Reading an antibody interface on a cupin domain

The surface this antibody Fv covers is a stretch of strands and loops, where acidic side chains lie among aromatic and aliphatic ones. It belongs to an (S)-ureidoglycine aminohydrolase cupin domain-containing protein from Alcaligenaceae. Every structure and outcome here comes from prediction, with nothing measured in an assay.

Target sequence: MKSRFILIKRAKGESSLFESLAAKNIVAGNPEQKLWPLYEDAPTGQRAGVWESEAGSWQVEISGYTEFCVLTEGSVAVVDENQTEHLLEAGDSLVMQDGFRGVWKVADRVKKYYFIVNQTSSNHDA

Starting design: VH: EVKLEESGAELVRPGASVTLSCAASGYTFTYYLIHWVKQPPVGGLEWIGTLDPELDSEAYNQNFKGRATLTADKSSSTAYMELRSLTSEDSAVYYCTRMDRPPHGGPSDKLDDYWGQGTSVTVSS VL: DIQMTQSPSSLSASLGGKVTITCQSSQDIYNQLGWYQHKPGKGPRLLIHYADRLQPDIPSRFSGSGSGRDYSFSISNLEPEDTATYYCLQRQNYPWTFGAGTKLELK

A model of the two together, with the target as the first chain:
């Protein structure tokens, strides 16, 4: 039986580094992205870890999941569907729900911890 | 070049167990999920289960839960599937496949699927 | 578990023609659907991911569409090498599930 208590600590090593989560739908720059997946419960679609990106901007489309994340380093400007720009800095957090479309703009670099849960039924639980 | 080399054909008796292997090369083994898929001689493809070799996270098709066990050996970059309590309905070709992790921040332009050559398992009375 | 209902189970079509295959899921899958081609003696080949995104080396005569629970896959300008079995696969939630398959034969 797996533990029901999972630690996700800062300064994680590089043992889970994914090669090139190259940003897709790039708007500007060539943002190199890295992902450290640190928790996954495959049956429920829950996952958590650390992600970072270098400078650049790209379109984001959230489909089939909800993400909570907190920025731990750097900053990002998030442009929503109404073209409103929201600046987030280290210490800020956000939720992106299924259906969100927007642009992330990173001037220097950004690092976040995330928790993601997959969407189930659109109206009611199946 | 990414390669998944599966173990050779198996002939087994009903009620026995078999362990199939899938040796991975050409990429960092722990970066991707390994899936196992059944192709029966008649009928369509059936997903058996998924293993995250870094996190030891597992998911199984309900039809195989309790009978299949997925494991991996990081040092040899090899995934294993044990099937227990075999019946003639388990006679099939079994594939291992590497697929990209779920998307993060939007769909990519390409998904890289790599498939082993398949392992034939014959369960004969 | 998400059930995938694929139809038809088989098709017979002429060279240069067009066919359409459908998959319906038992719940929303948010375009997390791939279309695979499977030929005897080979592993399945991914043609389309995210419901409508064509893989780079796949000809544009293959296409996909749909959303929610209803998805379609089409092949136009049919060629002899298109003889195969085609499957949809949902990757929204575990267990991942295939449609039952559609066997395409060219006449």
């Amino acid at each position: 039986m797996k533990s029901r208590f999972i630690l996700i600590k800062r300064a994680k090593g590089e043992s889970s580094l994914f090669e090139s989560l190259a940003a897709k739908n790039i708007v500007a720059g060539n943002p190199e992205q890295k992902l450290w997946p640190l928790y996954e419960d495959a049956p429920t679609g829950q996952r958590a870890g650390v992600w970072e990106s270098e400078a650049g901007s790209w379109q984001v489309e959230i489909s089939g999941y909800t993400e909570f994340c907190v920025l731990t380093e750097g900053s990002v400007a998030v442009v929503d569907e109404n073209q409103t720009e929201h600046l987030l800095e280290a210490g800020d957090s956000l939720v992106m729900q299924d259906g969100f479309r927007g642009v992330w703009k990173v001037a220097d670099r950004v690092k976040k911890y995330y928790f993601i849960v997959n969407q189930t039924s659109s109206n009611h639980d199946a | 070049e990414v390669k998944l080399e599966e173990s050779g054909a198996e002939l087994v008796r009903p009620g026995a167990s078999v362990t199939l292997s899938c040796a991975a090369s050409g990429y960092t083994f722990t970066y991707y999920l390994i899936h196992w898929v059944k192709q029966p001689p008649v009928g369509g493809l059936e997903w058996i289960g998924t293993l995250d070799p870094e996190l030891d996270s597992e998911a199984y098709n309900q039809n195989f839960k309790g009978r299949a066990t997925l494991t991996a050996d990081k040092s040899s970059s090899t995934a294993y599937m044990e099937l227990r309590s075999l019946t003639s309905e388990d006679s099939a070709v079994y594939y291992c496949t590497r697929m990209d992790r779920p998307p993060h921040g939007g769909p990519s332009d390409k998904l890289d699927d790599y498939w082993g050559q398949g392992t034939s398992v014959t369960v004969s009375s | 578990d998400i059930q995938m209902t694929q139809s038809p189970s088989s098709l017979s079509a002429s060279l240069g023609g067009k066919v359409t295959i459908t998959c319906q899921s038992s719940q929303d899958i948010y375009n997390q659907l791939g279309w695979y081609q499977h030929k005897p003696g080979k592993g399945p080949r991914l043609l389309i991911h995210y419901a409508d995104r064509l893989q780079p080396d796949i000809p544009s005569r293959f296409s996909g569409s749909g959303s929610g629970r209803d998805y379609s896959f089409s092949i136009s300008n049919l060629e002899p090498e298109d003889t195969a079995t085609y499957y949809c696969l949902q990757r929204q939630n575990y267990p991942w599930t295939f449609g039952a398959g559609t066997k395409l034969e060219l006449k």

Numbering runs sequentially along each chain, without an antibody scheme. Binder residues are marked heavy-chain or light-chain, and all others are the target's. Each step modifies the reference, the best design so far.

Problem: In the starting design, heavy-chain Glu54 rests against Ser16, and heavy-chain His104 against Leu35, Trp51, Tyr114 and Ile116. What does E54K/H104R do?

Solution: Predicted binding is stronger, and this becomes the reference. The lysine forms a salt bridge with Glu14, while the arginine keeps the histidine's packing and pairs with Glu19 and Glu67, despite nearby Lys112. Positive charge plausibly suits these acidic patches, though neither replacement is tested alone.

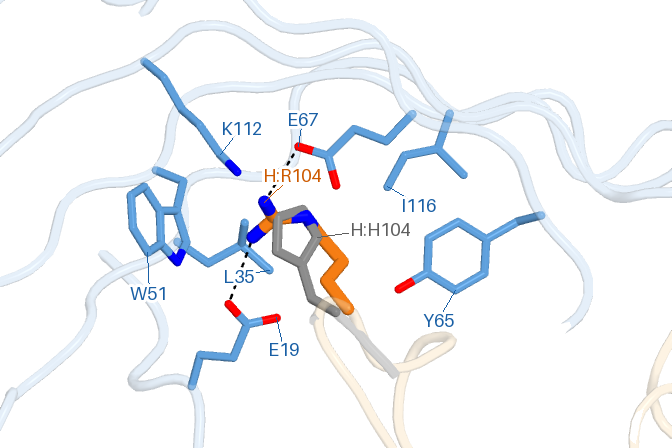
Heavy-chain H104R, with the old side chain gray, the new one orange, and target residues including Glu19, Trp51 and Glu67 blue. In every panel, a dashed line is a polar contact in that particular model; the description keeps to bonds found in a majority of the models.

Problem: Heavy-chain Arg101, in CDR-H3, now lies against Leu17 and Pro37. How does R101Y fare?

Solution: It is a far poorer predicted binder. The tyrosine packs on Arg47 instead, and the pose shifts. A rigid, neutral ring may be ill suited here, near the Glu40 that the arginine paired with in the starting design.

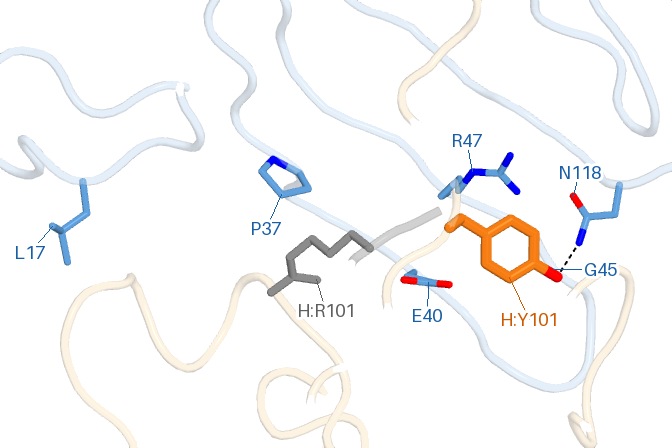
Heavy-chain R101Y with target Leu17, Pro37, Glu40 and Arg47.

Problem: Heavy-chain Thr30 has no steady contact, heavy-chain Ser57 hydrogen-bonds to the Glu40 backbone, and heavy-chain Pro102 touches Arg47. The backbone of heavy-chain Gly105 bonds to Glu61 and Tyr65. What follows from T30E/S57N/P102G/G105M?

Solution: The set is expected to enhance affinity and is carried forward. The methionine keeps the Glu61 backbone bond and settles among Trp51, Trp58, Val60, Met96 and Trp104. The asparagine bonds to Lys2 and Asp41, while the glutamate and new glycine make no lasting contact. Filling a hydrophobic pocket is an appealing explanation, but the credit belongs to the group.

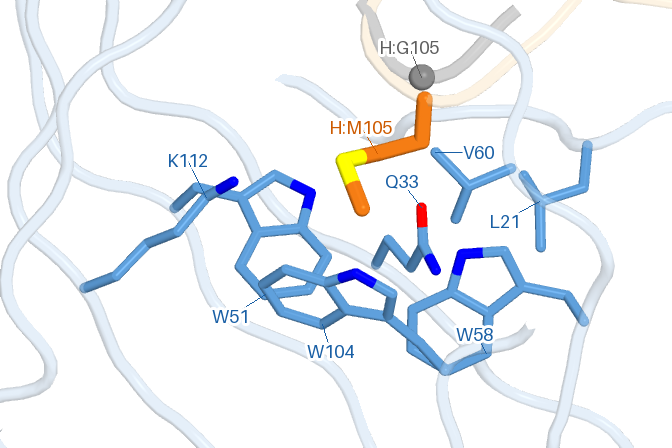
Heavy-chain G105M with target Trp51, Trp58, Val60 and Trp104.

Problem: Heavy-chain Tyr31 now hydrogen-bonds to Glu14 and the Ser15 backbone, and packs on Leu17 and Pro37. Light-chain Gln27 touches Ser121. What happens with heavy-chain Y31F and light-chain Q27P?

Solution: The predicted effect is strongly negative. Phenylalanine retains only Leu17, while proline touches Ser121 and Ser122. Losing the tyrosine's hydrogen-bonding hydroxyl probably matters, although proline could also constrain its loop.

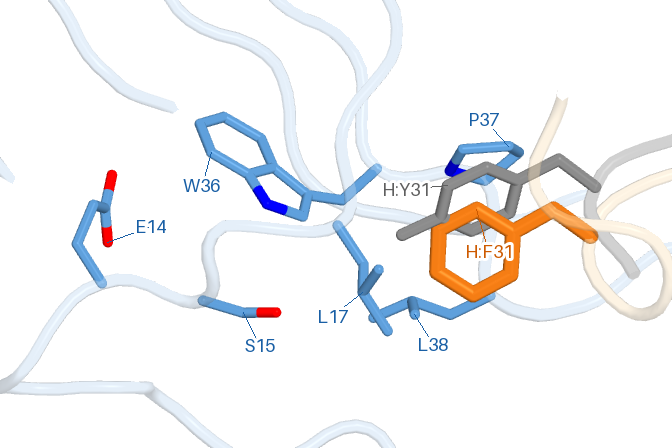
Heavy-chain Y31F with target Glu14, Ser15, Leu17 and Pro37.

Problem: Light-chain Arg53 sits near the like-charged Lys24. What if light-chain R53D accompanies heavy-chain Y31N, replacing the tyrosine that bonds to Glu14?

Solution: The pair is predicted to bind worse. Aspartate gains a salt bridge with Lys24, and asparagine contacts Ser15 and Leu17, but Glu14 and Pro37 are no longer reached. The shorter side chain may cost more than the new charge pair returns.

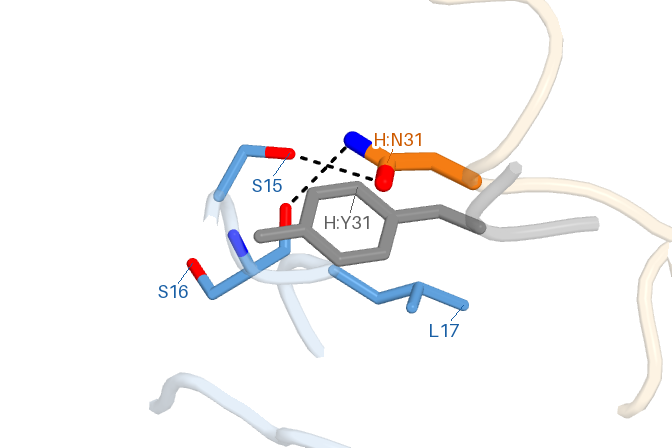
Heavy-chain Y31N with target Ser15, Ser16 and Leu17, the old binder laid onto the new pose.

Problem: Heavy-chain Asn57 bonds to Lys2 and Asp41, heavy-chain Ser108 grazes Ser20 and Ala22, and heavy-chain Asp109 packs on Ala22 and bonds to the Ala23 backbone. Light-chain Gln92 bonds to the Gly64 and Gln119 backbones. How does heavy-chain N57S/S108G/D109S with light-chain Q92F compare?

Solution: Predicted binding is much weaker. The new heavy-chain residues scarcely meet the target. Phenylalanine packs on Gly64, Asn118 and Gln119 but cannot make the glutamine's side-chain bonds. The combined loss of polar contacts is the likely cause.

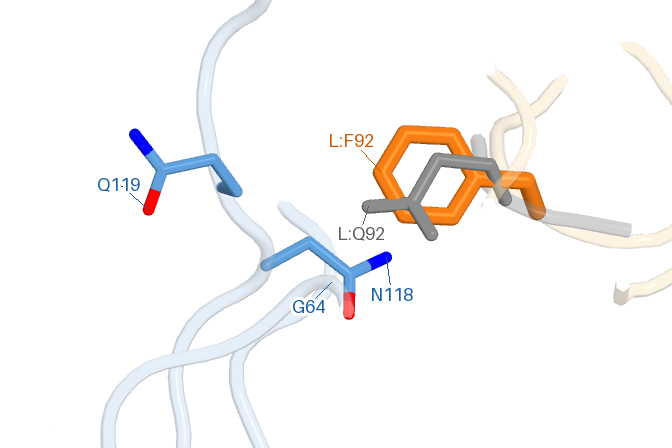
Light-chain Q92F with target Gly64, Asn118 and Gln119.

Problem: In the current reference, heavy-chain Arg101 forms a salt bridge with Glu40. What comes of R101T alone?

Solution: This replacement is expected to reduce affinity sharply. Threonine only brushes Glu40 and Arg47, and heavy-chain Tyr31 loses its hold on Glu14 and Ser15. The arginine's reach and charge seem to support contacts beyond its own.

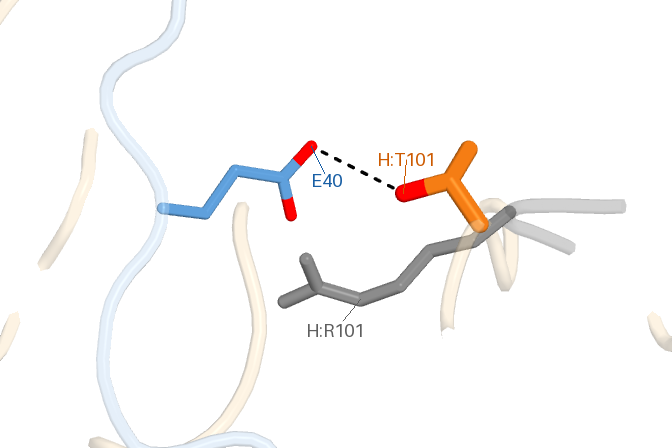
Heavy-chain R101T with target Glu40.

Problem: Light-chain Tyr30 lies against Ser63, Gly64, Asp98 and Gln119, and light-chain Arg53 near Lys24. Heavy-chain Asn57 holds Lys2 and Asp41, while heavy-chain Ser108 makes only glancing contact. What about heavy-chain N57K/S108E with light-chain Y30Q/R53S?

Solution: The result is a much poorer predicted binder. It has no reliable modelled placement, so contacts cannot explain the loss or assign it to one replacement.

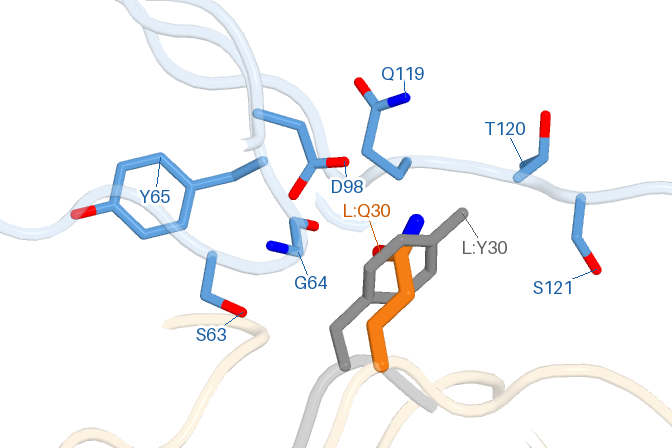
Light-chain Y30Q laid onto the earlier design's pose, with target Ser63, Gly64, Asp98 and Gln119.

Problem: Heavy-chain Arg104 pairs with Glu19 and packs on Leu35, heavy-chain Ser108 and Asp109 border Ala22, and light-chain Tyr94 touches Ala42. Where does heavy-chain R104H/S108G/D109S with light-chain Y94W lead?

Solution: It is predicted to bind far worse. The pose moves, and histidine packs on Trp51, Tyr114 and Ile116 without the salt bridge. Glycine skims the surface, serine has no stable contact, and tryptophan adds Pro43. Giving up the Glu19 and Ala23 interactions may loosen CDR-H3.

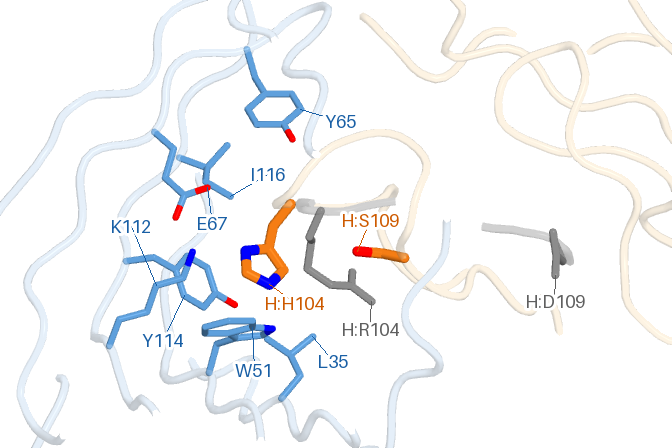
Heavy-chain R104H/D109S with target Leu35, Trp51, Tyr114 and Ile116.

Problem: What does heavy-chain R101G do at the position that pairs with Glu40?

Solution: The predicted effect is large and negative, and no dependable pose emerges. Tyrosine, threonine and glycine differ widely in size but all lack a long, positive side chain, which suggests that this is what the site needs.

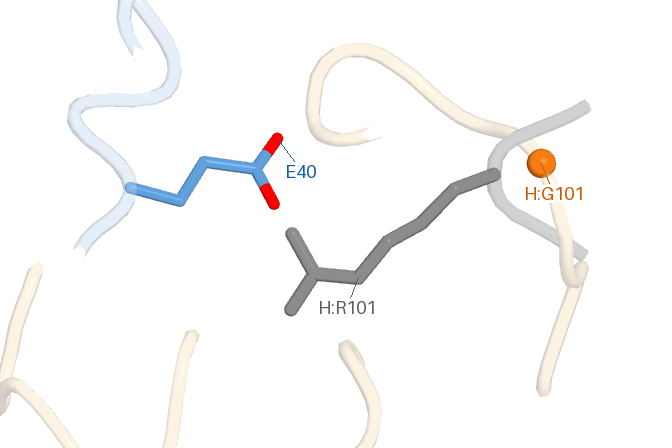
Heavy-chain R101G laid onto the earlier design's pose, with target Glu40.

Problem: Heavy-chain Tyr32 packs on Leu17, and light-chain Tyr30 covers Ser63, Gly64, Asp98 and Gln119. What is the effect of heavy-chain Y32S with light-chain Y30V?

Solution: Predicted binding is far weaker, and the pose is too uncertain to read. Removing aromatic surface from both chains may be responsible, but their shares are unknown.

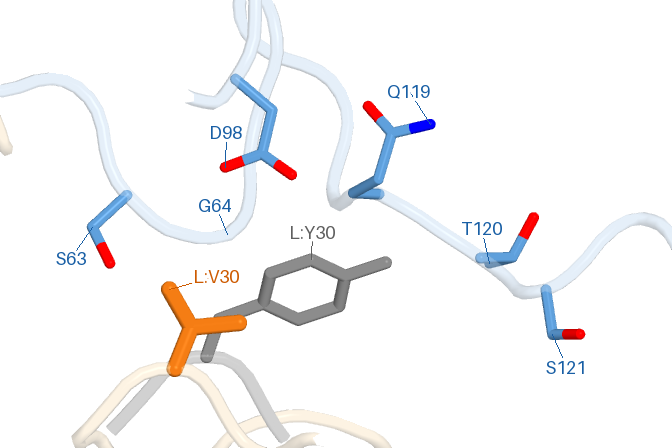
Light-chain Y30V with target Ser63, Gly64, Asp98 and Gln119.

Problem: Heavy-chain Met105 occupies the tryptophan-lined pocket, and light-chain Tyr30 spans Ser63 to Asp98 and Gln119. How do heavy-chain M105L and light-chain Y30H perform?

Solution: Together they are expected to reduce affinity. Leucine touches only Trp51 and Val60, and histidine only Ser63 and Gly64. Each appears to lack the reach of the residue it replaces.

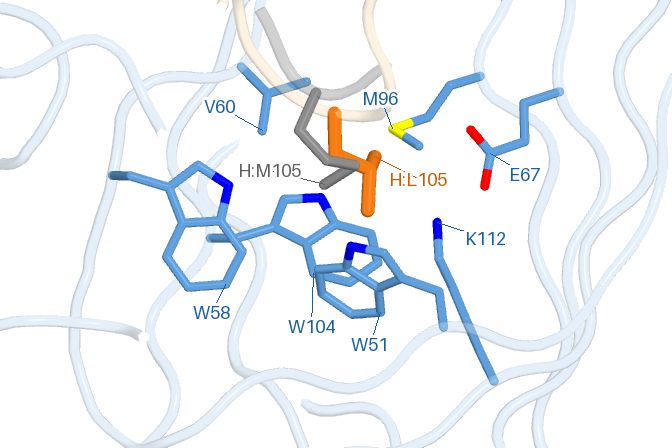
Heavy-chain M105L with target Trp51, Trp58, Val60, Met96 and Trp104.

Problem: Heavy-chain Asp109 contacts Ala22 and the Ala23 backbone, and light-chain Gln27 meets Ser121. What results from heavy-chain D109M with light-chain Q27N?

Solution: This is a poorer predicted binder. The new methionine packs on Glu19 without the Ala23 bond, and asparagine has no consistent partner. Heavy-chain Met105 also loses Glu61 and Met96, so the loop may be seated less well.

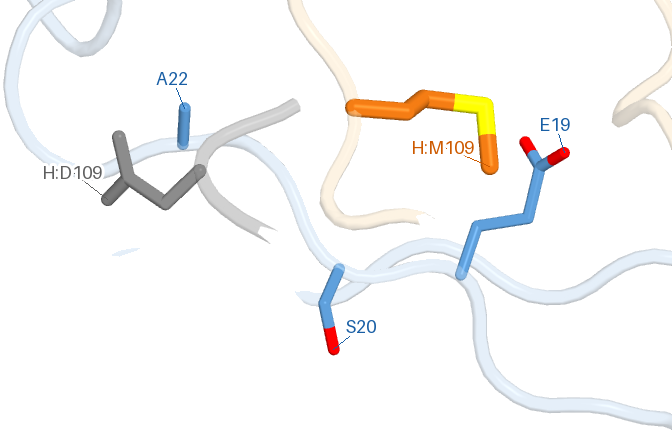
Heavy-chain D109M with target Glu19, Ser20 and Ala22, the old binder laid onto the new pose.

Problem: Heavy-chain Asp109 bonds to Ala23, and light-chain Tyr30 packs around Gly64. What if heavy-chain D109Y joins light-chain Y30W?

Solution: The predicted effect is negative. Tyrosine reaches Glu19, Leu21 and Gln33, and tryptophan gains a bond to Asp98 and packing on Thr120 and Ser121. Yet the Ala23 bond goes, and heavy-chain Met105 loses Trp51, Trp58 and Val60. The added contacts seem to come at the pocket's expense.

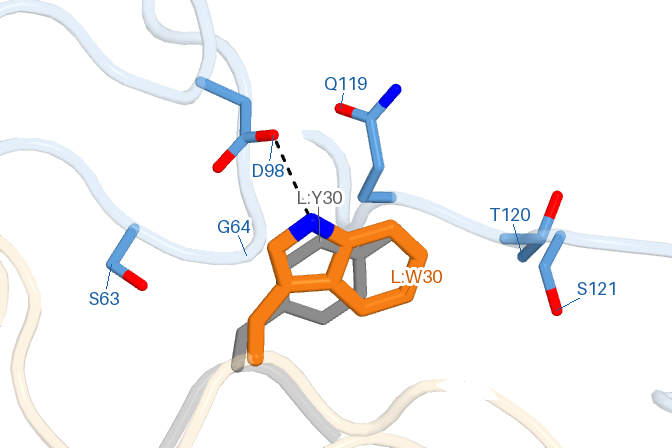
Light-chain Y30W with target Asp98, Gln119, Thr120 and Ser121.

Problem: Heavy-chain Asp52 makes only faint contact with Glu40. Does D52N change anything?

Solution: It is predicted to bind better and becomes the reference. Asparagine hydrogen-bonds to the Glu40 backbone, and heavy-chain Leu55 now packs on that glutamate. The amide probably helps by removing charge repulsion and supplying a donor of similar size.

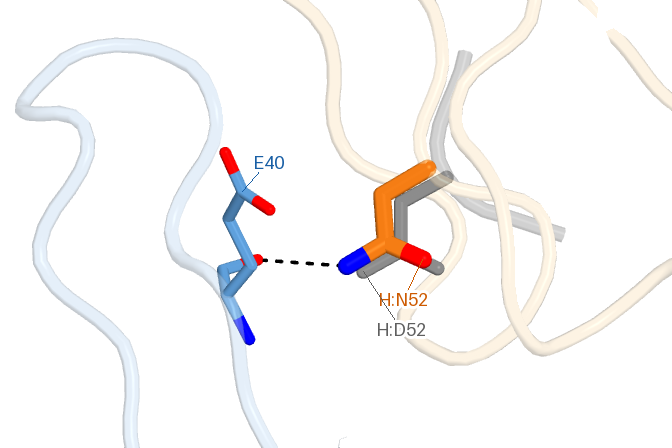
Heavy-chain D52N with target Glu40.

Problem: Heavy-chain Asp109 still holds Ala22 and the Ala23 backbone. What does D109S do by itself?

Solution: Predicted binding is weaker. Serine keeps Ala22 but loses the Ala23 bond. Heavy-chain Arg104 trades Glu19 for Glu67, and heavy-chain Met105 loses Trp58. Every replacement of this aspartate forfeits that bond, which suggests it helps position CDR-H3.

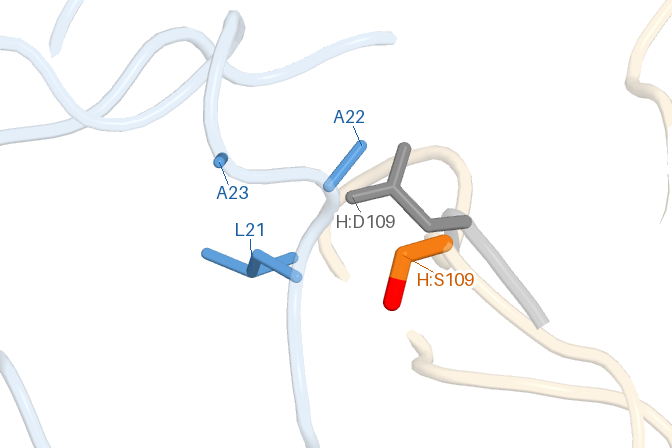
Heavy-chain D109S with target Leu21, Ala22 and Ala23.

The best design carries heavy-chain T30E/D52N/E54K/S57N/P102G/H104R/G105M and an unchanged light chain. It is a far better predicted binder than the start, with a confidently modelled interface.

Final design: VH: EVKLEESGAELVRPGASVTLSCAASGYTFEYYLIHWVKQPPVGGLEWIGTLNPKLDNEAYNQNFKGRATLTADKSSSTAYMELRSLTSEDSAVYYCTRMDRGPRMGPSDKLDDYWGQGTSVTVSS VL: DIQMTQSPSSLSASLGGKVTITCQSSQDIYNQLGWYQHKPGKGPRLLIHYADRLQPDIPSRFSGSGSGRDYSFSISNLEPEDTATYYCLQRQNYPWTFGAGTKLELK

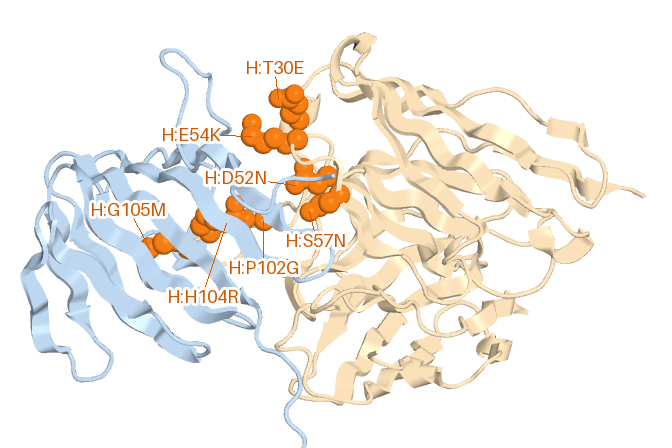
The whole final complex, target pale blue and binder pale orange, with side chains that differ from the start as orange spheres.

For this target, the predictions most clearly favor heavy-chain Arg101 and a neutral heavy-chain Asn52 beside Glu40, along with heavy-chain Asp109 at the Ala23 backbone. Evidence from combined replacements also favors long, positive heavy-chain Arg104 near Glu19 and flexible, hydrophobic heavy-chain Met105 among the tryptophans. It likewise supports tyrosines at heavy-chain 31 and light-chain 30, and hydrogen-bonding amides at heavy-chain 57 and light-chain 92. The predictions argue against acidic charge at heavy-chain 52, shortening or neutralizing heavy-chain 101, and bulky additions that draw heavy-chain Met105 out of its pocket.